# Reading a minibinder's interface with a DUF4440 protein

The target is a DUF4440 domain-containing protein from the Terrabacteria group, possibly just one domain of it: MTTQDETAVRAVIKAFIDSWNRHDMRTLAALFAEDADFVDVFGNWFNDRIAIERALTQRHATVFQNSQFTEKDVAVRFHKLDLAIVHAVIELSGAVDRQGHQLPPSLGVITSVIEGVEGGWQIIALQNTAVAAQKPPAT

The starting design is a 65-residue helical minibinder: SAEEELYAAVFDIAKAMVNGDDISDETQKSLLAMTKDLMIANGEKDTSAEAVLKTLLALIASFIQ

This is the structural model for those sequences.
Amino acid sequence: MTTQDETAVRAVIKAFIDSWNRHDMRTLAALFAEDADFVDVFGNWFNDRIAIERALTQRHATVFQNSQFTEKDVAVRFHKLDLAIVHAVIELSGAVDRQGHQLPPSLGVITSVIEGVEGGWQIIALQNTAVAAQKPPAT
Amino acid sequence: SAEEELYAAVFDIAKAMVNGDDISDETQKSLLAMTKDLMIANGEKDTSAEAVLKTLLALIASFIQ
Repeated sequence: MTTQDETAVRAVIKAFIDSWNRHDMRTLAALFAEDADFVDVFGNWFNDRIAIERALTQRHATVFQNSQFTEKDVAVRFHKLDLAIVHAVIELSGAVDRQGHQLPPSLGVITSVIEGVEGGWQIIALQNTAVAAQKPPAT
Repeated sequence: SAEEELYAAVFDIAKAMVNGDDISDETQKSLLAMTKDLMIANGEKDTSAEAVLKTLLALIASFIQ
């Protein structure tokens, strides 16, 4: 791992967040390998770039149309020179229900596997995990 | 339990919402009623329609990312 490689991997995460916030799912999906896996918080599994773009485009036309990701933390660990494991703690705000009621912010941890290839770095697998709010004590 | 039933129903509705599936008015009314019942059982002081809706939206948000 070089400093240049870590910078490049972090730039992929930045581009993911920026594309989400512009609601540009074509650009966001281009960050993924052609045969990448994307698993959402519900266990829906999209297994290539085309499926990822289609699913996220539909979501950004509805529930996420005015949503924003805010980065809280990004941890990068290189497993190999050309393979990084990334955990991004991200706050989602501005999601809406079917009637347009704005949901309160929520927190998630996105784990991604990012591979170095000729021409740059790309996401080959992504899993999103919702962070449950802490319950009050039962007393 | 009533809490488990509510959380299961909220998970399904959050999933339907994200996937763009229709959610019937009947289902939404049922969720609001279940939410209100749980709030009453937990001793919540404010069980107005506004408070119930805010509570339901917060439960939905806990499953959305």

The site combines a group of strands with exposed loops. The binder's first helix lies against the target's Phe42 and reaches Asn44, Arg59 and Val63. Its third helix follows the target loop that runs from Asp97 to Pro104, and its C-terminal tail meets the strands around Ile90, Gly108 and Asn128.

All the structures here are computed, and whether a swap raises, lowers or preserves binding is likewise calculated rather than measured. Each candidate is built on the current lead, the best design up to that point, and compared with it.

## 1. M17L/Q65H

The M17L/Q65H change seems to help predicted binding. In the first helix, Leu17 touches the target's Val63 and Asp97 just as the methionine did. More happens at the C-terminus, where Gln65 lay against the target's Val41, Gly108 and Asn128 and made hydrogen bonds with Ile90 and Asn128. His65 gives up Val41 but adds nonpolar contact with Phe69, Ile90, Leu107, Ile110 and Ala130. It keeps the earlier hydrogen bonds and adds others to the Gly108 backbone and to Asn128.

An imidazole offers both a flat face and polar nitrogens, which plausibly suits hydrophobic side chains interspersed with exposed backbone. The swaps arrive together, however, so neither can claim the gain alone. Both go into the current lead.

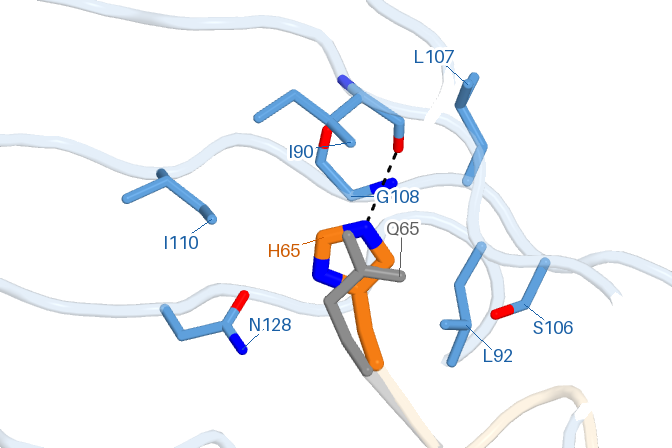
Q65H among the target's Ile90, Leu92, Ser106, Leu107, Gly108, Ile110 and Asn128, with the old side chain gray, the new one orange and target residues blue. These views use one predicted model apiece and draw its polar contacts as dashes; the description keeps to bonds found in a majority of the models.

## 2. V10T

Consider V10T, which is predicted to leave binding alone. This first-helix position has no lasting contact with the target as either valine or threonine. The two are similar in shape, so trading a methyl for a hydroxyl probably goes unnoticed at the interface. The current lead keeps Val10.

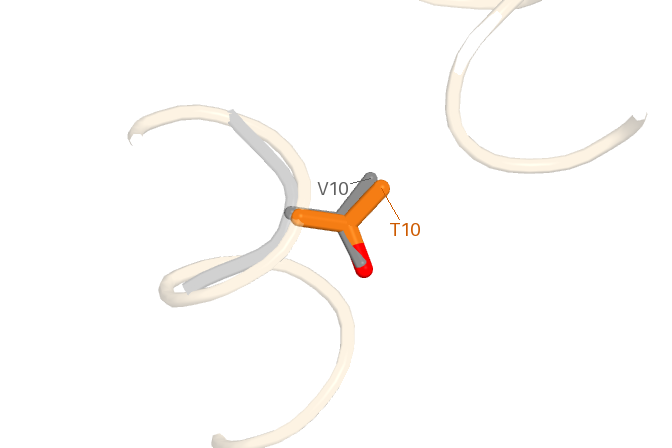
V10T, with no target residue near enough to be drawn.

## 3. K15E

In the model, K15E renders the binder no more or less sticky toward the target. Glu15, in the first helix, rests against the target's Phe42 as the lysine did and adds a hydrogen bond to Asn44, while the binder's His65 loses its nonpolar contact with Asn128. Since reversing the charge matters so little, Phe42 may mainly need the aliphatic stem that both side chains share. Lys15 stays.

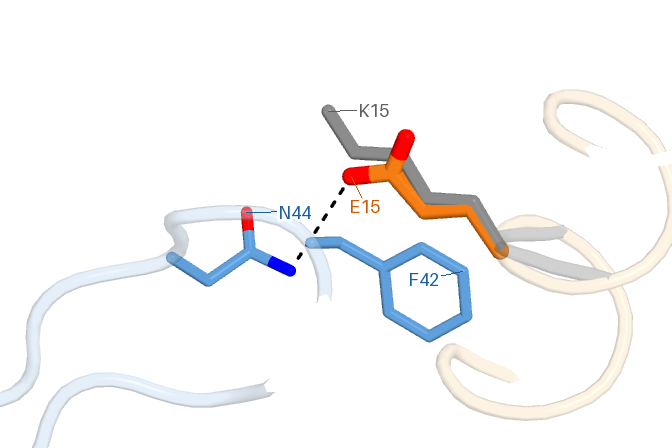
K15E beside the target's Phe42 and Asn44.

## 4. I23M/L57E

What I23M/L57E does to computed binding is weaken it. In the loop after the first helix, Met23 settles against the target's Arg98, which the isoleucine only grazed, but the binder's Asp22 loses its salt bridge to that arginine. In the third helix, Leu57 covered the target's His101 and Leu103. Glu57 retains only Leu103 and brings a negative charge close to Asp97.

New contacts with the target's Phe42, Leu92 and Pro136 do not make up the difference. Repulsion and lost hydrophobic cover at position 57 are a likely explanation, though that swap is not tested alone. Neither swap is kept.

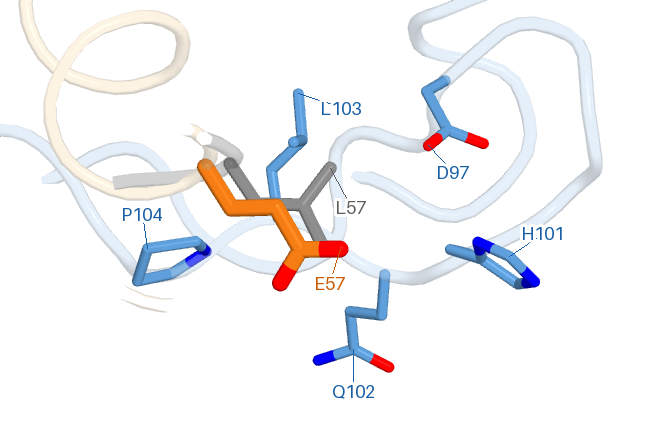
L57E alongside the target's Asp97, His101, Gln102, Leu103 and Pro104.

## 5. F11Y

The F11Y change appears to improve modelled binding. Both rings lie against the target's Phe42 from the first helix, and the added hydroxyl finds no evident partner. Farther off, the binder's Glu3 gains contact with the target's Lys135, and the backbone of the binder's Asn42 hydrogen-bonds to the target's Thr139. A small adjustment of the whole pose could be responsible, but the local contacts do not explain the gain. Tyr11 joins the current lead.

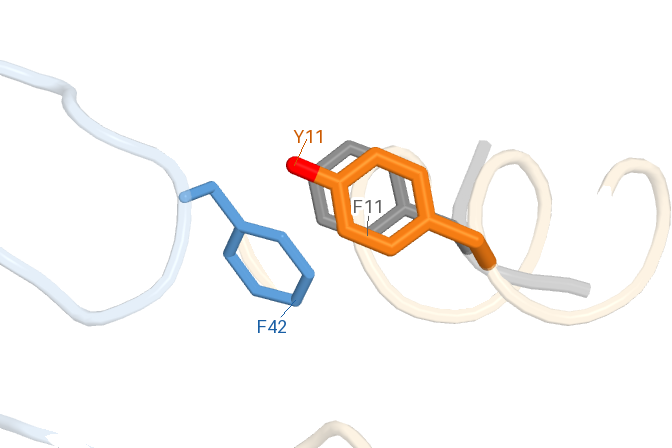
F11Y next to the target's Phe42.

## 6. I13Y

Now consider I13Y, which is expected to strengthen binding. Ile13, in the first helix, had no persistent partner on the target. The longer tyrosine reaches the target loop, laying its ring against Asp97 and hydrogen-bonding to the backbone of Arg98. The binder's Gln28 also gains contact with Gln99 in that loop.

Meanwhile, the binder's Glu3 lets go of Lys135, salt bridge included, and Asp22 loses its salt bridge to Arg98. My inference is that a rigid ring tipped with a hydroxyl holds this loop well enough to outweigh those exposed ion pairs. Tyr13 is carried forward.

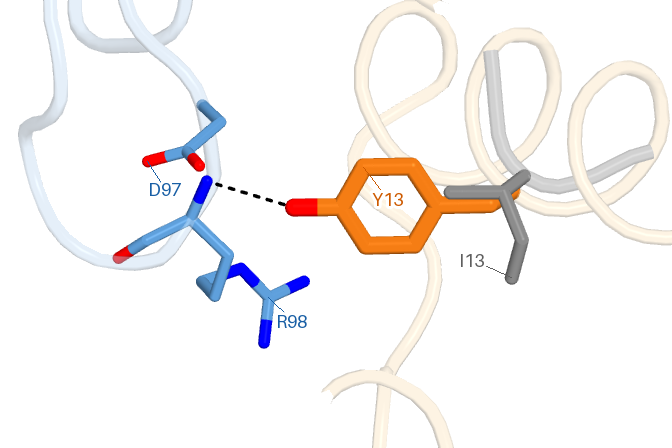
I13Y with the target's Asp97 and Arg98.

## 7. E44N

E44N leaves the binder's predicted grip on the target about the same. The binder's residue 44 lies in the loop before the third helix, and neither glutamate nor asparagine engages the target consistently. Removing the charge presumably costs nothing because it had no partner there. The current lead retains Glu44.

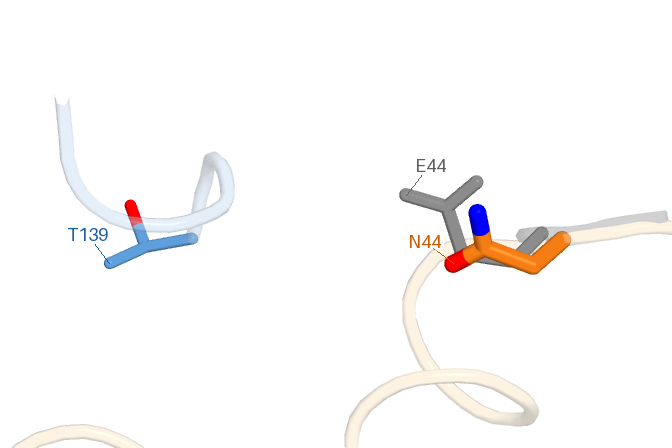
E44N near the target's Thr139.

## 8. F63I/I64F

What F63I/I64F does to binding, by the calculation, is weaken it. At the end of the third helix, the binder's Phe63 only brushed the target's Val41 and Phe42, and Ile63 is similarly marginal while also skimming Ala130. In the tail, Ile64 sat against the target's Phe64. The incoming phenylalanine keeps that contact and the backbone hydrogen bond to Ser106, and also reaches the target's Val63, Ala95 and Leu103. The binder's Tyr11 gains a hydrogen bond to the Phe42 backbone, and His65 regains nonpolar contact with Asn128.

So the interface looks richer yet fares worse, and the contacts do not say why. The new ring may crowd its neighbors, or the old one may have supported the binder's fold. Both swaps are dropped.

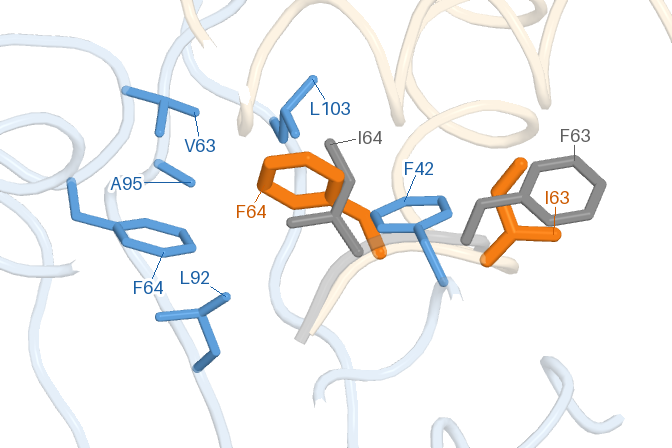
F63I/I64F among the target's Phe42, Val63, Phe64, Leu92, Ala95 and Leu103.

## 9. V18T

The V18T change seems to do nothing to predicted binding. Like the valine, Thr18 sits against the target's Phe42 and Arg59 from the first helix, and its backbone now hydrogen-bonds to Arg59. A small branched shape probably matters more here than being strictly nonpolar. Val18 remains.

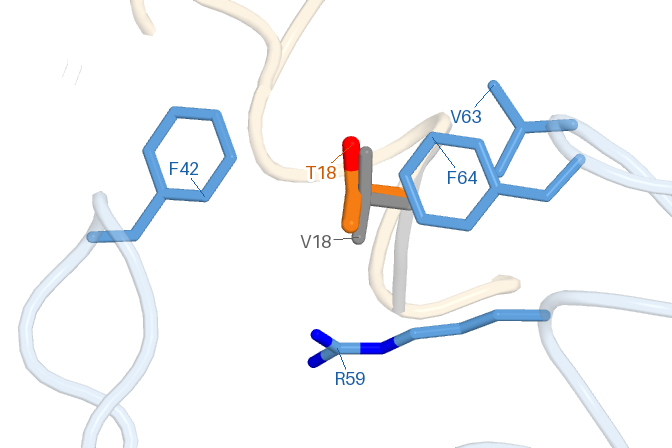
V18T with the target's Phe42, Arg59, Val63 and Phe64.

## 10. A61H/H65N

Take A61H/H65N, which sharply worsens computed binding. Ala61, in the third helix, rested against the target's Pro104. His61 keeps that contact, extends to Ser106 and hydrogen-bonds to the Pro105 backbone. In the tail, Asn65 preserves only the hydrogen bonds to Asn128, giving up the histidine's hydrophobic contacts and its bonds to the Ile90 and Gly108 backbones.

The binder's Phe63 gains contact with Phe42, but Tyr13 loses Asp97 and Arg98, and Gln28 loses its nonpolar contact with Gln99. The disturbance thus extends well beyond the swapped residues, and this pair alone cannot apportion the blame. Neither swap is adopted.

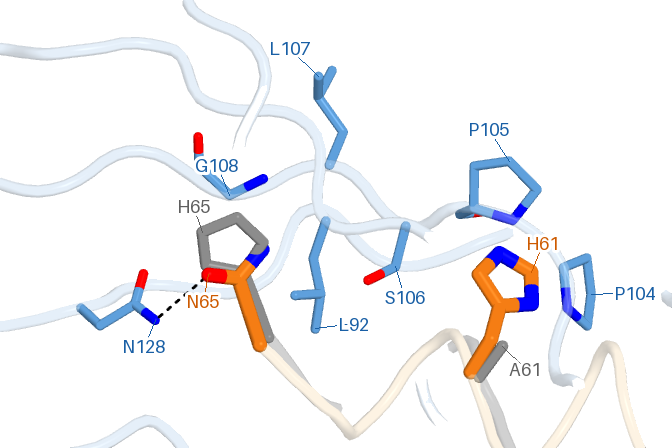
A61H/H65N with the target's Leu92, Pro104, Pro105, Ser106, Leu107, Gly108 and Asn128.

## 11. H65N

On its own, H65N makes the modelled binder less sticky toward the target. Asn65 still touches the target's Gly108 and hydrogen-bonds to Asn128, but it loses Phe69, Ile90, Leu107, Ile110 and Ala130, along with the bond to the Gly108 backbone. A short amide apparently supplies some of the polar chemistry without filling the space as the ring does.

The penalty is smaller than in the previous candidate, which suggests that A61H added harm of its own there. His65 stays in the current lead.

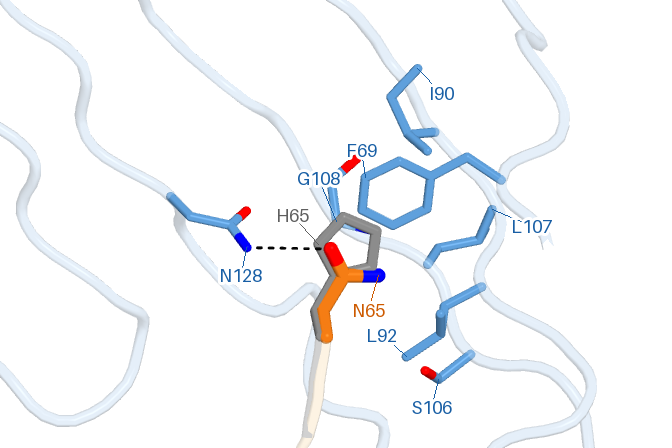
H65N among the target's Phe69, Ile90, Leu92, Ser106, Leu107, Gly108 and Asn128.

## 12. A58E

What A58E does to predicted binding is leave it as is. Ala58, in the third helix, only just reached the target's Pro104, whereas glutamate makes fuller contact with it. This is probably a rim position, where a longer side chain can touch the proline while leaving its charge in water. The current lead keeps Ala58.

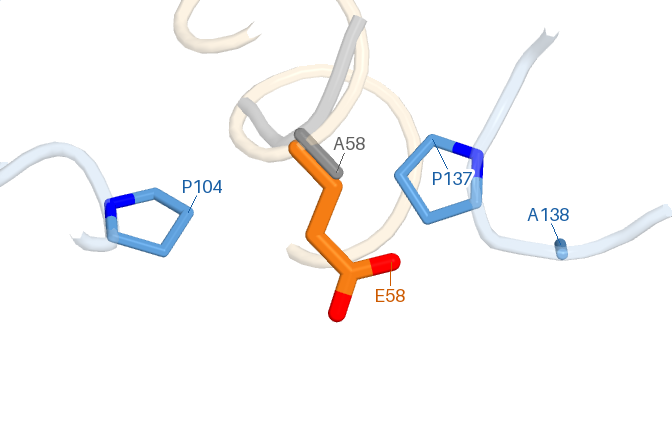
A58E near the target's Pro104, Pro137 and Ala138.

## 13. A61L

The A61L change seems to hurt predicted binding badly. Alanine fitted against the target's Pro104, but with leucine the complex cannot be placed reliably, so there are no new contacts to trust. Together with the histidine result, this suggests that the third helix passes too close to the target loop here to accommodate a bulky side chain, polar or hydrophobic. Ala61 is retained.

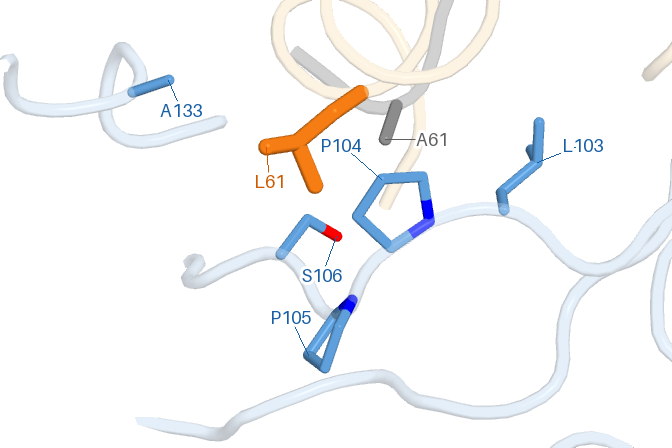
A61L with the target's Leu103, Pro104, Pro105, Ser106 and Ala133.

## 14. D22E

Consider D22E, which has little effect on computed binding. In the current lead, Asp22, in the loop after the first helix, is only in glancing contact with the target's Arg98. Glu22 has no regular partner at all, while the binder's Tyr13 picks up further contact with that arginine. Lengthening the acid does not restore the earlier salt bridge, and there was probably little left to lose. Asp22 stays.

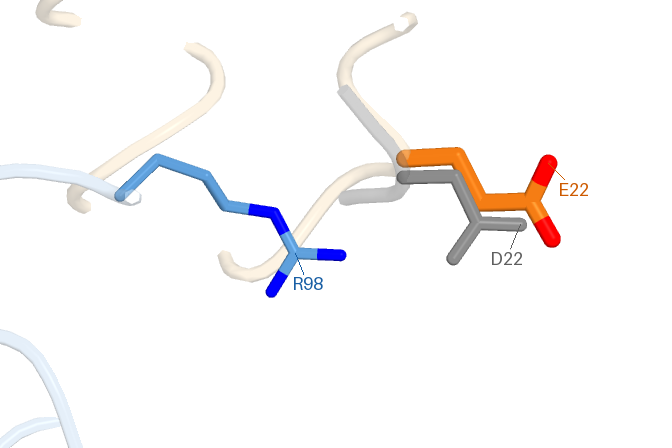
D22E near the target's Arg98.

## 15. T55R

With T55R, the binder is predicted to be neither more nor less sticky. Neither threonine nor arginine at this third-helix position makes a sustained contact with the target. The long, charged side chain can presumably remain in solvent. The current lead keeps Thr55.

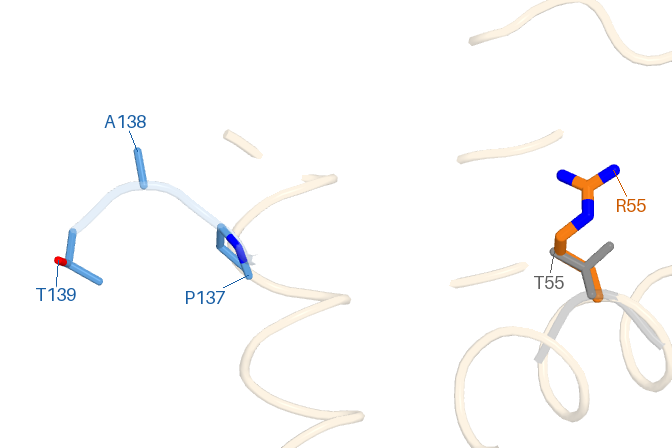
T55R near the target's Pro137, Ala138 and Thr139.

## 16. S62I

What S62I does to modelled binding is leave it essentially unchanged. Ser62, late in the third helix, skimmed the target's Ala130, and isoleucine only skims Ala130 and Ala133. The binder's Phe63 and His65 gain contacts with Phe42 and Leu92 respectively, without net benefit. The added hydrophobic surface probably stays too exposed to contribute, and the swap is not kept.

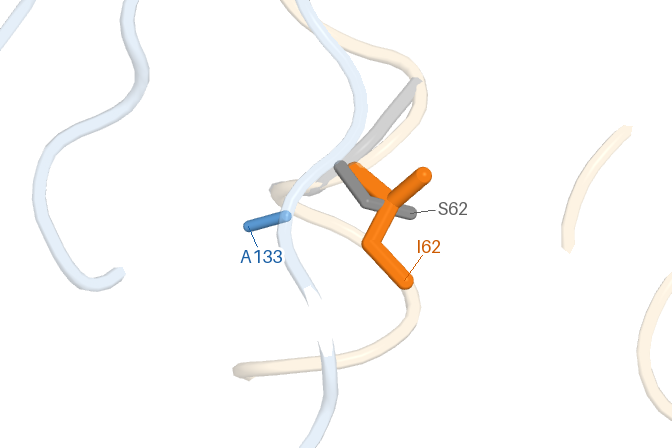
S62I near the target's Ala133.

## The resulting design

The best design overall is candidate 6, which carries F11Y/I13Y/M17L/Q65H. Its predicted binding is far better than that of the starting design, and its interface is modelled with confidence.

Its sequence is: SAEEELYAAVYDYAKALVNGDDISDETQKSLLAMTKDLMIANGEKDTSAEAVLKTLLALIASFIH

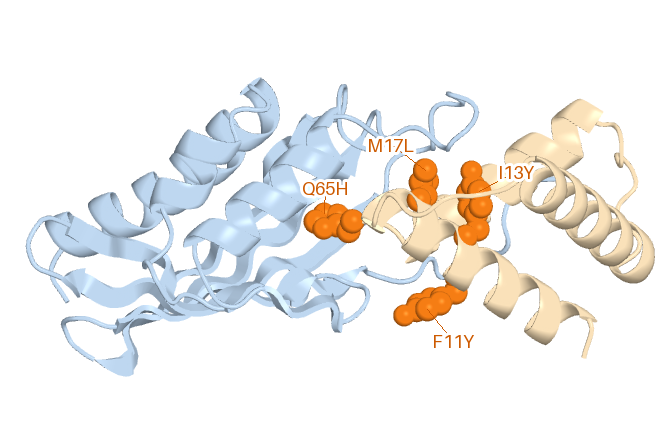
The whole final complex, with the target pale blue, the binder pale orange and side chains that differ from the start shown as orange spheres.

## What this target wants

The predictions favor a binder that fills the space against the target's strands with a ring able to hydrogen-bond. Histidine at binder position 65 does this, meeting Phe69, Ile90, Leu107 and Ile110 while bonding to exposed backbone and Asn128. Asparagine serves less well.

Along the first helix, they favor covering the target's Phe42 with Tyr11, Ala14, the stem of residue 15 and a small branched residue at 18. Asn19 bonds to the target's Asn44 and Arg59, though it is never varied. The target loop from Asp97 to Pro104 is held by the binder's Tyr13, with its reach to the Arg98 backbone, and by the aliphatic Leu17, Leu53, Leu57 and Ile60. A small side chain, alanine, is preferred at position 61 opposite Pro104.

The models argue most strongly against bulk at position 61. On evidence from paired swaps only, they also discourage an acid at 57 near the target's Asp97, and exchanging the binder's Phe63 and Ile64. Binder positions 10, 22, 44, 55, 58 and 62 tolerate the swaps tried without benefiting from them. An extra contact or hydrogen bond does not by itself promise better predicted binding.